The surface covered by this antibody Fv centered on an arginine-bearing helix, with neighboring strand and loop residues, in thymidine kinase from Stutzerimonas stutzeri. Every structure and verdict below came from prediction, and no affinity was measured.

Target sequence: MKLEIIRGPAMSGKTTKLQEILRNAGDKGASIMAGVWSPGSLARSVERIASGSLVTTITIDDCSASQLKMLEKVCKASRWPGVTIYAVEAA

Starting antibody: VH: QVQLQQSGAELMKPGASVKISCKATGYTFTDYYSEWVKQRPGHGLEWIGEIYADDGDIHYNEKFKGKATFTADKSSNTAYMQLSSLTSEDSAVYYCARLVLSPGRAEMYWGQGTSVTVSS VL: DIKMTQSPSSMYASLGERVTITCKASQDIFNIVNWFQQKPGKSPKTLIYRASNLADGVPSRFSGSGSGQDYSLTISSLEYEDMGIYYCLQYFQLPQTFGSGTKLEIK

Folding the sequences together gives this model.
Amino acid sequence: MKLEIIRGPAMSGKTTKLQEILRNAGDKGASIMAGVWSPGSLARSVERIASGSLVTTITIDDCSASQLKMLEKVCKASRWPGVTIYAVEAA
Amino acid sequence: QVQLQQSGAELMKPGASVKISCKATGYTFTDYYSEWVKQRPGHGLEWIGEIYADDGDIHYNEKFKGKATFTADKSSNTAYMQLSSLTSEDSAVYYCARLVLSPGRAEMYWGQGTSVTVSS
Amino acid sequence: DIKMTQSPSSMYASLGERVTITCKASQDIFNIVNWFQQKPGKSPKTLIYRASNLADGVPSRFSGSGSGQDYSLTISSLEYEDMGIYYCLQYFQLPQTFGSGTKLEIK
């Protein structure tokens, strides 16, 4: 998997950018709210989505630094080269 | 051929603890989740939680936090679930399962179930 | 938590009849849904994974379909061996959640 991190201050349009990416992906897109999930559980949810042949784009809003670090690790070791993750860093 | 063998039926008293085992045979290990599921008549199937085989990371359904405890022994290919402070609401059939993820595929393989009966 | 609303809760159908069971998710789950069959006294058995993919060894009369929030399992021509309880499961988000089940009985 490929990881694209979107950084910036609160109200800089980061969520709007994710929504546009998800819209452009259509049926091949999936979205996750990062919430208070552990970095491990978030990464595994991403792997569950990526294991399907349909999804090529995953958007993740409000990621913590520890969640982003785990996503970087999973993407480096990933078996799904055709999937791109767009993750917004929380402000 | 994938086979999951669970430990036998348990008759327990309220307040006790029980430990259920789940041993897998007949497949080459890949990355997988060891899943635990509760089935009561009239309540259907409930996901208790999972443990990831590679790093031992655990996720509990919030409803079962403090009730269920997962462990695993990779050398024997066996997962365990302990249920504590048993009440009559814990009387159920408990299944273990393996969720195996691969490209284009996400299959779940089930054990035979373990009946736990809690009687006062 | 993602709620899976499964219907009907029970049904009677005749041999050879087309049967459809549905699950509606409380949000998009992106086809991350499996279907299981449970015969009396047996553990569940996977029929369909990822909404539409037939599991190994499952008869071709079973099929799955759907997208977004709405998913269905279809038996094209009912056979006696198909009696049992059917469940959907979303595993898109934790906690994983099952539908309430559909008991299928033959007239």
């Amino acid at each position: 998997m490929k990881l694209e991190i979107i950084r910036g201050p609160a109200m800089s349009g980061k969520t709007t950018k994710l929504q546009e990416i998800l819209r452009n992906a259509g049926d091949k897109g999936a979205s996750i709210m990062a919430g208070v999930w552990s970095p491990g559980s978030l990464a595994r949810s991403v792997e569950r989505i990526a294991s399907g042949s349909l999804v090529t784009t995953i958007t993740i809003d409000d990621c913590s630094a520890s969640q982003l670090k785990m996503l970087e690790k999973v993407c480096k070791a990933s078996r799904w080269p055709g999937v791109t993750i767009y993750a917004v860093e929380a402000a | 051929q994938v086979q999951l063998q669970q430990s036998g039926a348990e008759l327990m008293k309220p307040g006790a603890s029980v430990k259920i085992s789940c041993k897998a045979t007949g497949y080459t290990f890949t990355d997988y989740y060891s899943e635990w599921v509760k089935q009561r008549p009239g309540h259907g199937l409930e996901w208790i939680g999972e443990i990831y085989a590679d790093d031992g990371d655990i996720h509990y359904n919030e409803k079962f936090k403090g009730k269920a405890t997962f462990t695993a022994d990779k050398s024997s290919n066996t997962a365990y679930m302990q249920l504590s402070s048993l009440t009559s609401e814990d009387s159920a059939v408990y299944y273990c399962a393996r969720l195996v993820l691969s490209p284009g595929r996400a299959e779940m393989y089930w054990g035979q179930g373990t009946s736990v009966t809690v009687s006062s | 938590d993602i709620k899976m609303t499964q219907s009907p809760s029970s049904m009677y159908a005749s041999l050879g009849e087309r049967v459809t069971i549905t699950c509606k998710a409380s949000q998009d789950i992106f086809n991350i849904v499996n279907w299981f069959q449970q015969k009396p006294g047996k553990s569940p058995k996977t029929l369909i994974y990822r909404a539409s993919n037939l599991a190994d060894g499952v008869p071709s009369r079973f099929s799955g379909s759907g997208s977004g929030q709405d998913y269905s399992l279809t038996i094209s021509s009912l056979e006696y061996e198909d009696m049992g309880i059917y469940y959907c499961l979303q595993y898109f988000q934790l906690p994983q959640t099952f539908g309430s089940g559909t008991k299928l009985e033959i007239k």

Numbering runs sequentially along each chain. Antibody residues are marked heavy-chain or light-chain, and unmarked residues belong to the target. At the start, heavy-chain acidic residues formed salt bridges with Arg44, Arg48 and Arg79, while the light chain lay against Ala30, Trp37, Arg48, Ile49 and Gly52. Each trial mutated the best design so far, the incumbent, and was compared with it.

Trial 1 made light-chain Phe30Leu and Arg50Ser, at residues resting against Ala30 and Gly52, respectively. The pair was predicted to strengthen binding and became the incumbent. The leucine only grazed Ala30 and Ile49, the serine still met Gly52, and heavy-chain Asp31 lost its salt bridge to Arg79. These contacts did not explain the gain, though shedding a positive charge may have suited an arginine-bearing surface.

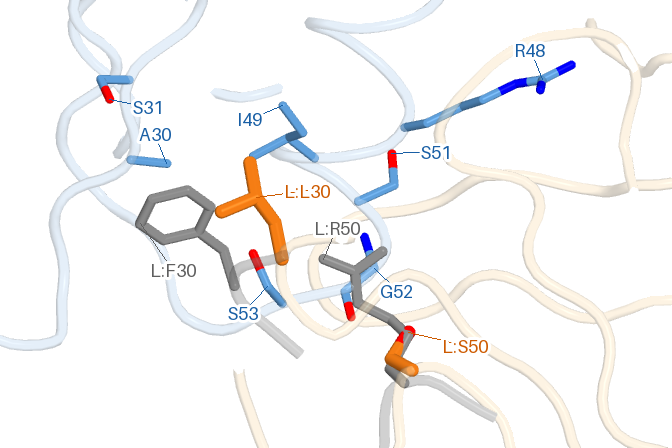
Light-chain Phe30Leu and Arg50Ser, with old side chains in gray, new ones in orange, and target residues including Ala30, Ile49 and Gly52 in blue. Dashes in these pictures mark polar contacts in a single prediction; the discussion ignores those that don't recur across predictions.

Trial 2 combined heavy-chain Pro103Gly and Ala106Ser with light-chain Gln93Met. The proline had leaned on Trp80, the alanine had brushed Ser51, and the glutamine had no consistent partner. By the score, the variant was far inferior. It could not be placed reliably on the target, perhaps because swapping rigid proline for flexible glycine loosened CDR-H3, the third heavy-chain binding loop.

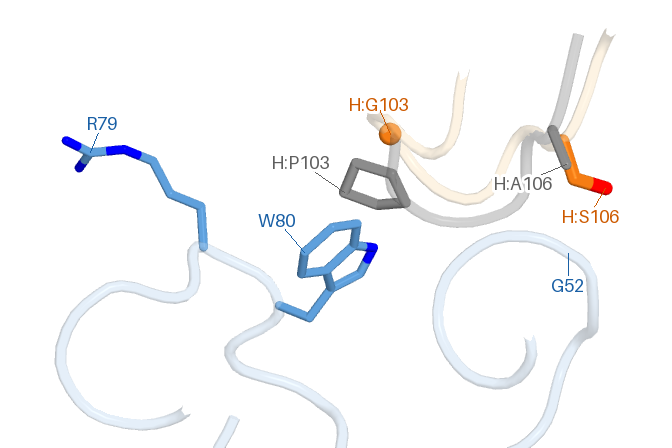
Heavy-chain Pro103Gly and Ala106Ser, laid onto the earlier pose near Gly52, Arg79 and Trp80.

Trial 3 introduced heavy-chain Asp57Glu and Leu101Ile, plus light-chain Leu94Gln. The aspartate had paired with Arg44, heavy-chain Leu101 had contacted Glu47, Arg48 and Trp80, and light-chain Leu94 had skimmed Arg48. The set was computed to be strongly unfavorable, and no dependable pose emerged. Even conservative swaps alter reach or branching, but no single culprit could be identified.

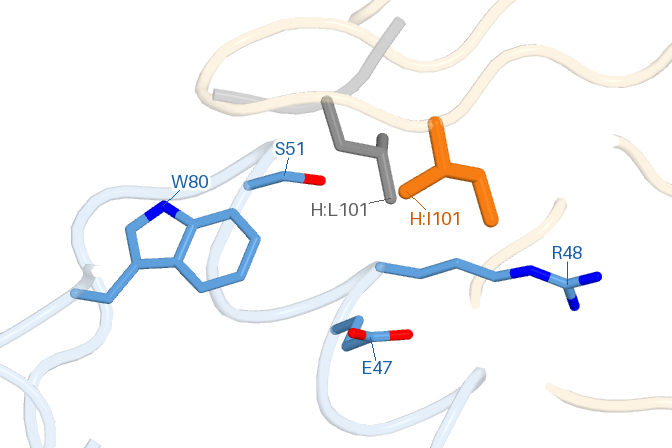
Heavy-chain Leu101Ile beside Glu47, Arg48 and Trp80.

In trial 4, heavy-chain His59Phe and Pro103Leu accompanied light-chain Tyr91Leu. The histidine had lightly touched Ser41 and Arg44, the proline lay against Trp80, and the tyrosine against Arg48. Predicted binding was essentially unchanged, so the incumbent stayed. The phenylalanine settled against Gly40, Ser41 and Arg44, and heavy-chain Leu103 kept the Trp80 contact. Light-chain Leu91 scarcely reached Arg48, which gained a hydrogen bond from light-chain Gln96. Gains and losses may have canceled.

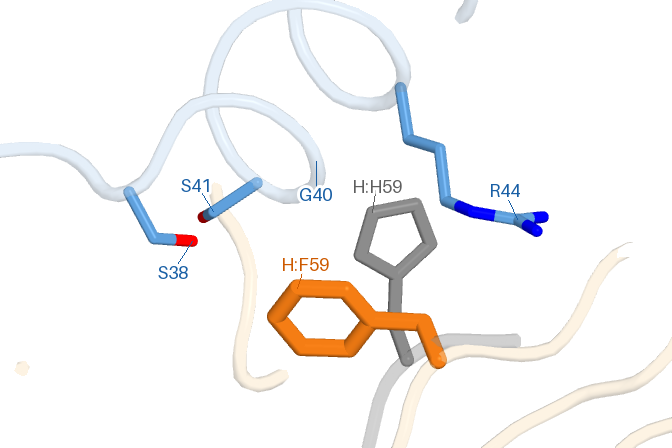
Heavy-chain His59Phe near Gly40, Ser41 and Arg44, with the old binder laid onto the new pose.

Trial 5 tried heavy-chain Leu101Pro and Ser102Ile, where the leucine had met Glu47, Arg48 and Trp80 and the serine had grazed Ser51 and Trp80. This was predicted to weaken binding greatly, and the antibody's placement became uncertain. Proline and beta-branched isoleucine both restrict the backbone, and together they may have distorted the loop.

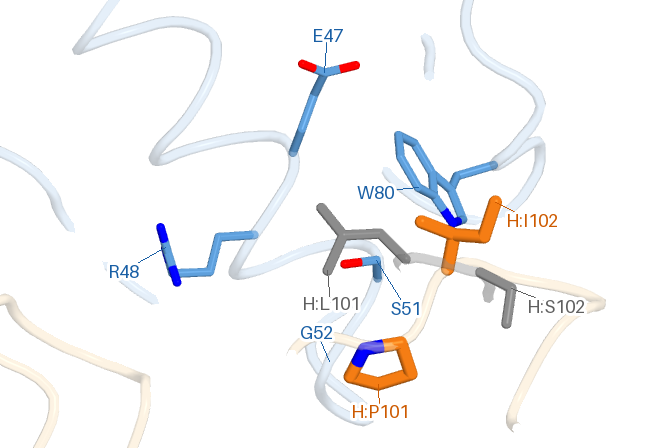
Heavy-chain Leu101Pro and Ser102Ile near Glu47, Arg48, Ser51 and Trp80.

Trial 6 joined heavy-chain Tyr52Val to light-chain Tyr91Leu and Leu94Gln. The tyrosines had rested on Arg44 and Arg48, respectively, and the leucine had just reached Arg48. Superior by the score, this variant became the incumbent. Both tyrosine replacements made only faint contact, but the glutamine lay against Arg44, light-chain Phe92 gained a backbone hydrogen bond to Ser45, and the Arg79 salt bridge returned. Removing two rings may have let the helix seat differently. Both light-chain mutations had appeared in unsuccessful trials, so their companions evidently mattered.

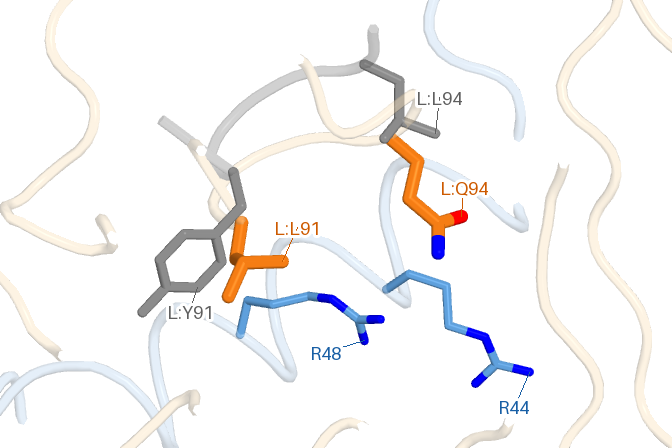
Light-chain Leu94Gln and Tyr91Leu beside Arg44 and Arg48.

Trial 7 made heavy-chain Val52Ile and Pro103Ile with light-chain Gln94Asn. The valine had brushed Arg44, the proline had brushed Ser51 and Trp80, and the glutamine had pressed against Arg44. The computed effect was highly unfavorable, leaving no trustworthy pose. The shorter asparagine might have fallen short of Arg44, or the loop might have needed its proline in this setting.

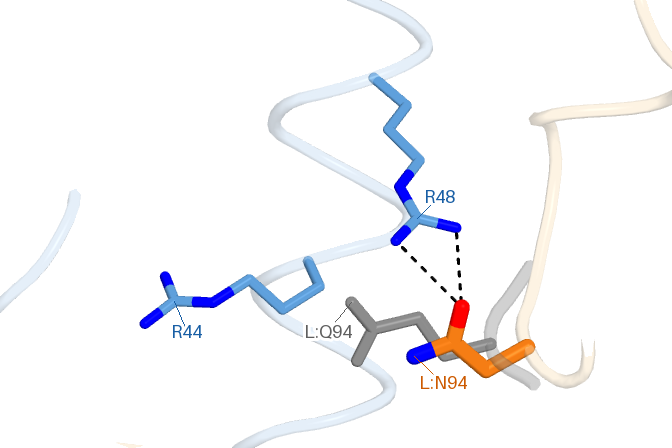
Light-chain Gln94Asn near Arg44 and Arg48.

Trial 8 brought together heavy-chain Val52Lys and light-chain Leu30Tyr, Gln93Met and Gln94Leu, the last restoring the original residue. The valine had skimmed Arg44, while the three light-chain residues had contacted Ile49, Trp37 and Arg44, respectively. The combination was predicted to strengthen binding greatly and took over as incumbent.

The pose shifted. Light-chain Tyr30 lay against Gly29 and Ala30 and hydrogen-bonded to the Ser31 backbone. Light-chain Met93 reached Ile32, Trp37 and Ser45, and light-chain Leu94 met Ser41 and Arg44, with a backbone hydrogen bond to Ser45. The lysine found no steady partner, and the Arg79 salt bridge disappeared. Broader light-chain packing probably helped, since flexible, nonpolar methionine suits an isoleucine and tryptophan patch. Still, no mutation was isolated, and the same methionine had been part of trial 2.

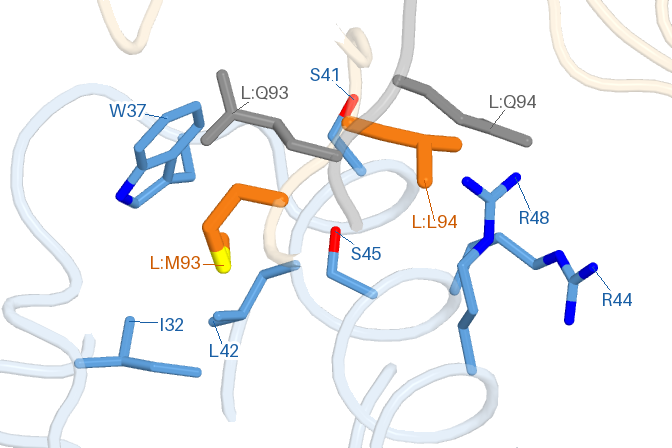
Light-chain Gln94Leu and Gln93Met among Ile32, Trp37, Ser41, Arg44 and Ser45.

Trial 9 tested heavy-chain Leu101Glu, Ser102Ile and Ala106Leu with light-chain Met93Gln. The leucine had covered Arg48, Ser51 and Gly52, the serine and alanine had made backbone hydrogen bonds to Ser51 and Gly52, respectively, and the methionine had spanned Ile32, Trp37 and Ser45. The result was inferior by the score. The glutamate gained a salt bridge to Arg44 and heavy-chain Leu106 met Arg48 and Gly52, but both backbone bonds vanished and the glutamine retained only Ser45. Those losses plausibly outweighed the new charge pair.

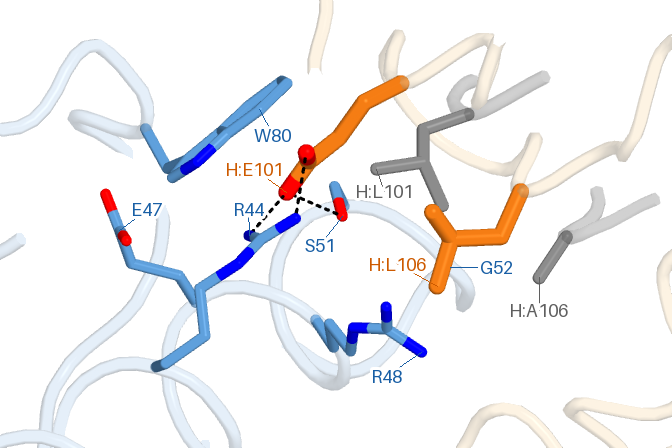
Heavy-chain Leu101Glu and Ala106Leu near Arg44, Arg48, Ser51 and Gly52.

Trial 10 placed heavy-chain Leu101Gln and Ser102Asn at the same leucine, over Arg48, Ser51 and Gly52, and the same serine, bonded to Ser51. The score was about level, and the incumbent remained. The glutamine hydrogen-bonded to Arg44, Ser51 and the Arg48 backbone, while the asparagine preserved the backbone bond to Ser51. Polar residues were thus tolerated here, although the added bonds may only have repaid the cost of displacing water.

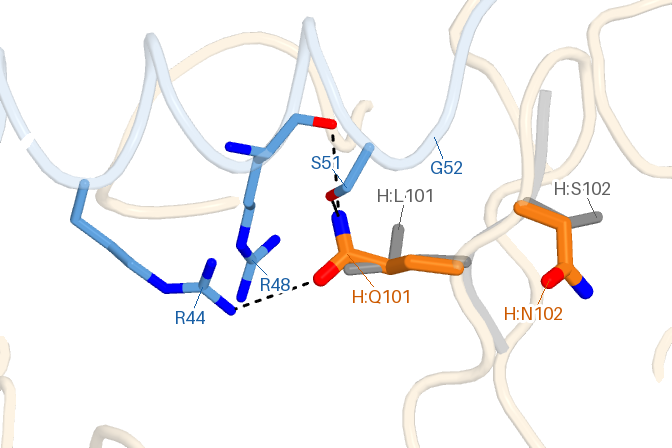
Heavy-chain Leu101Gln and Ser102Asn beside Arg44, Arg48 and Ser51.

Trial 11 combined heavy-chain Ser102Glu with light-chain Phe92Tyr and Met93Asn. The serine had bonded to Ser51, the phenylalanine had contacted Ala30, Ile32 and Ile49, and the methionine Ile32, Trp37 and Ser45. A large weakening of binding was predicted. The glutamate lost the backbone bond, the tyrosine kept only Ile49, and the asparagine touched Trp37 and hydrogen-bonded to Ser45. Neither light-chain replacement reached Ile32, suggesting that this nonpolar patch was poorly served by polar groups.

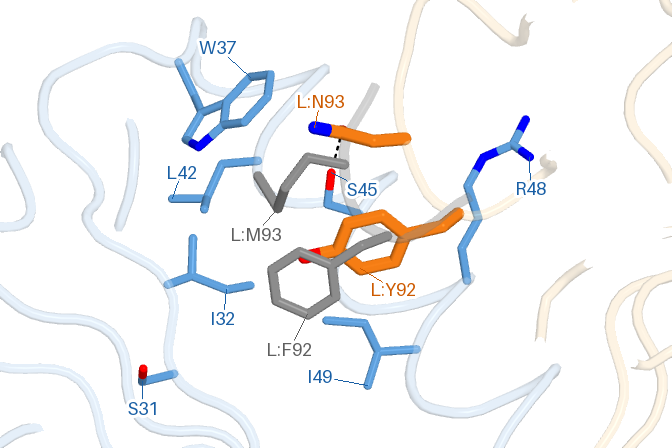
Light-chain Phe92Tyr and Met93Asn near Ile32, Trp37, Ser45 and Ile49.

Trial 12 made heavy-chain Pro103His and light-chain Tyr30Ser and Leu94Ser. The proline had grazed Ser51, Ser53 and Leu54, the tyrosine had engaged Gly29 through Ser31, and the leucine Ser41, Arg44 and Ser45. This proved far inferior by the score. The histidine stayed marginal, and light-chain Ser30 made only glancing contacts. Light-chain Ser94 lost Arg44 but hydrogen-bonded to Arg48, which in turn lost heavy-chain Glu35, heavy-chain Leu99 and light-chain Gln96 as partners. The serines probably filled too little space and may have disturbed that network.

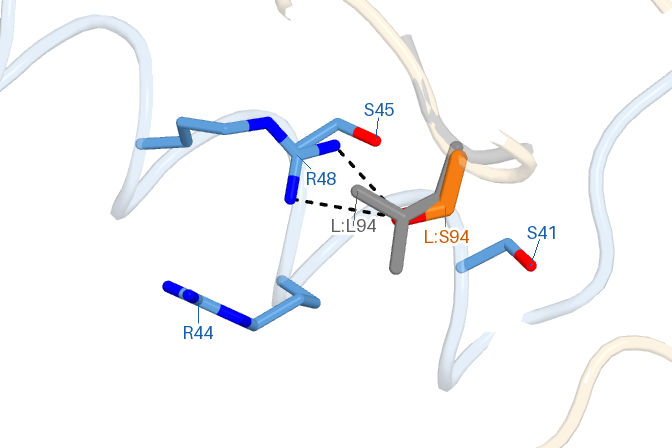
Light-chain Leu94Ser beside Ser41, Arg44, Ser45 and Arg48.

In trial 13, heavy-chain Ser102Asn came with light-chain Tyr30Glu and Leu94Trp. The old residues had engaged Ser51, the Gly29 to Ser31 strand, and Ser41, Arg44 and Ser45, respectively. The trio was computed to be very unfavorable and yielded no reliable complex. Since the asparagine was tolerated in trial 10, suspicion fell on losing the tyrosine ring or crowding the helix with tryptophan.

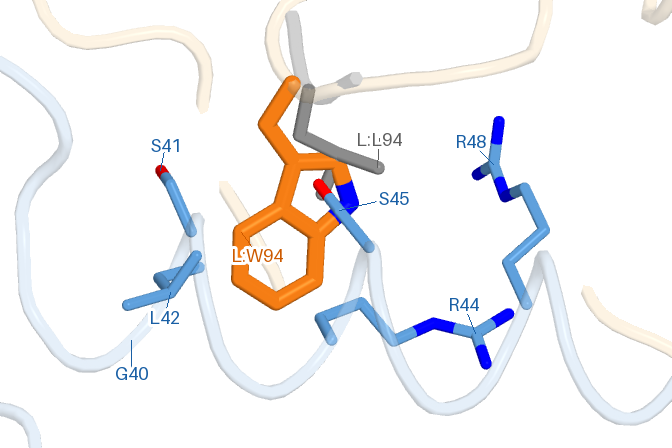
Light-chain Leu94Trp, laid onto the earlier pose near Ser41, Arg44 and Ser45.

Trial 14 introduced heavy-chain Tyr33Leu, Glu35Thr, Leu101Lys and Pro103Val. The tyrosine had rested on Arg44, the glutamate had paired with Arg48, the leucine had covered Arg48, Ser51 and Gly52, and the proline had skimmed Ser51, Ser53 and Leu54. Binding was predicted to weaken sharply, with no credible pose remaining. Removing an acid and adding a base near two arginines likely worsened the charge match.

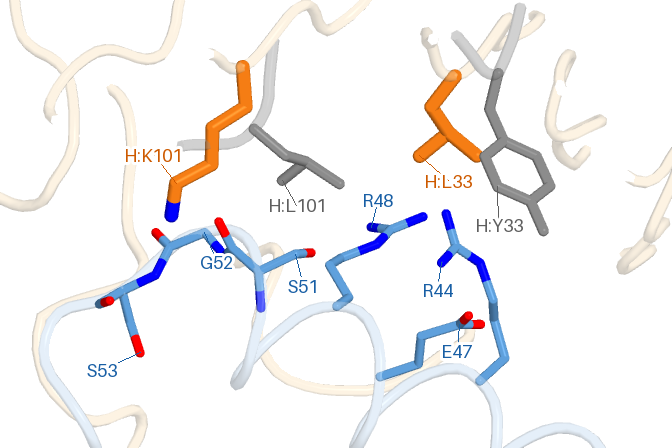
Heavy-chain Leu101Lys and Tyr33Leu, laid onto the earlier pose near Arg44, Glu47 and Arg48.

Trial 15 combined heavy-chain Ser102Ile, Pro103Gly and Glu107Arg with light-chain Met93Asn. The serine had bonded to Ser51, the proline had brushed that region, the glutamate had no regular partner, and the methionine had met Ile32, Trp37 and Ser45. The variant scored as far inferior and could not be positioned with confidence. Altered loop shape, added positive charge and lost nonpolar contact were all possible causes.

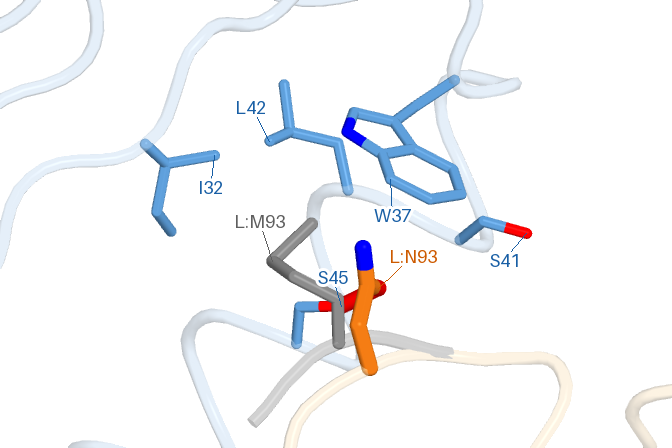
Light-chain Met93Asn near Ile32, Trp37 and Ser45.

Trial 16 made heavy-chain Gly104Asp and Arg105Phe, at residues whose backbones had hydrogen-bonded to those of Ser53 and Gly52, respectively. The pair was computed to be strongly unfavorable, and the pose was left unresolved. Glycine permits backbone angles that other residues resist, so replacing it may have spoiled this pairing.

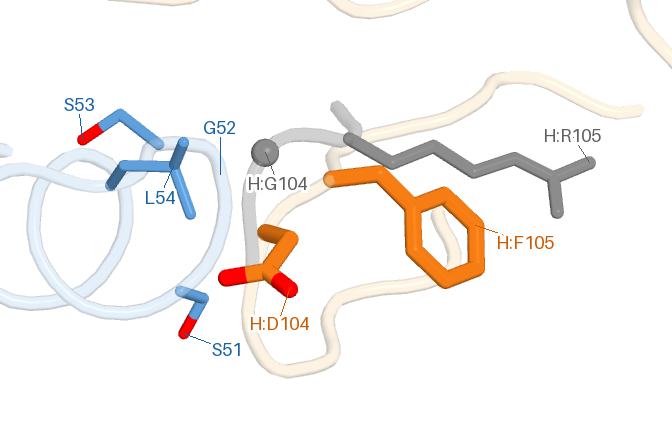
Heavy-chain Gly104Asp and Arg105Phe beside Gly52 and Ser53.

Trial 17 tested heavy-chain Asp57Ser and Leu99Phe with light-chain Tyr30Phe and Met93Gln. The aspartate by then lacked a steady partner, the leucine lay against Arg48, the tyrosine engaged Gly29 through Ser31, and the methionine Ile32, Trp37 and Ser45. These mutations were predicted to weaken binding substantially. The pose moved, and the serine remained unengaged. Heavy-chain Phe99 held Arg48, but heavy-chain Leu101 and Ser102 lost their hold on Ser51. Light-chain Phe30, lacking a hydroxyl, made no hydrogen bond to Ser31, and the glutamine kept only Trp37. Losing several anchors together was the likely cause.

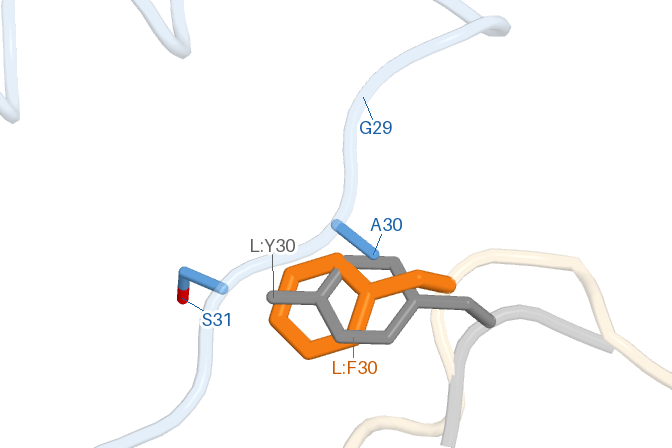
Light-chain Tyr30Phe near Gly29, Ala30 and Ser31.

The best design overall came from trial 8. It was far superior to the start by the score, had a confidently predicted interface, and carried heavy-chain Tyr52Lys and light-chain Phe30Tyr, Arg50Ser, Tyr91Leu and Gln93Met.

Final antibody: VH: QVQLQQSGAELMKPGASVKISCKATGYTFTDYYSEWVKQRPGHGLEWIGEIKADDGDIHYNEKFKGKATFTADKSSNTAYMQLSSLTSEDSAVYYCARLVLSPGRAEMYWGQGTSVTVSS VL: DIKMTQSPSSMYASLGERVTITCKASQDIYNIVNWFQQKPGKSPKTLIYSASNLADGVPSRFSGSGSGQDYSLTISSLEYEDMGIYYCLQLFMLPQTFGSGTKLEIK

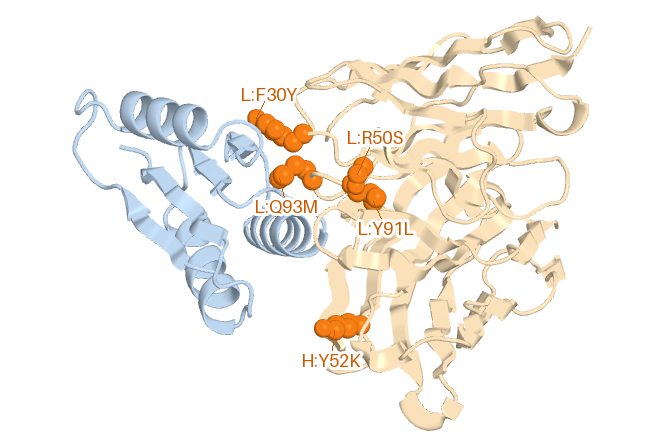
The whole final complex, with the target in pale blue, the antibody in pale orange, and side chains differing from the start as orange spheres.

The predictions favored meeting Arg44 and Arg48 with acids, heavy-chain Glu50 for both and heavy-chain Glu35 for Arg48, supported by packing from heavy-chain Tyr33 and Leu99. On the light chain, they favored Tyr30 for its ring and hydrogen bond, nonpolar Phe92 and Met93, and a medium-sized residue such as Leu94. The stretch from Ser51 to Ser53 called for backbone pairing with a CDR-H3 that retained heavy-chain Gly104, while heavy-chain position 101 accepted leucine or glutamine. With the caveat that mutations always came in groups, the predictions argued against polar replacements facing Ile32 and Trp37, very small or very bulky residues at light-chain position 94, trading acids for bases near the arginines, and reshaping the CDR-H3 backbone.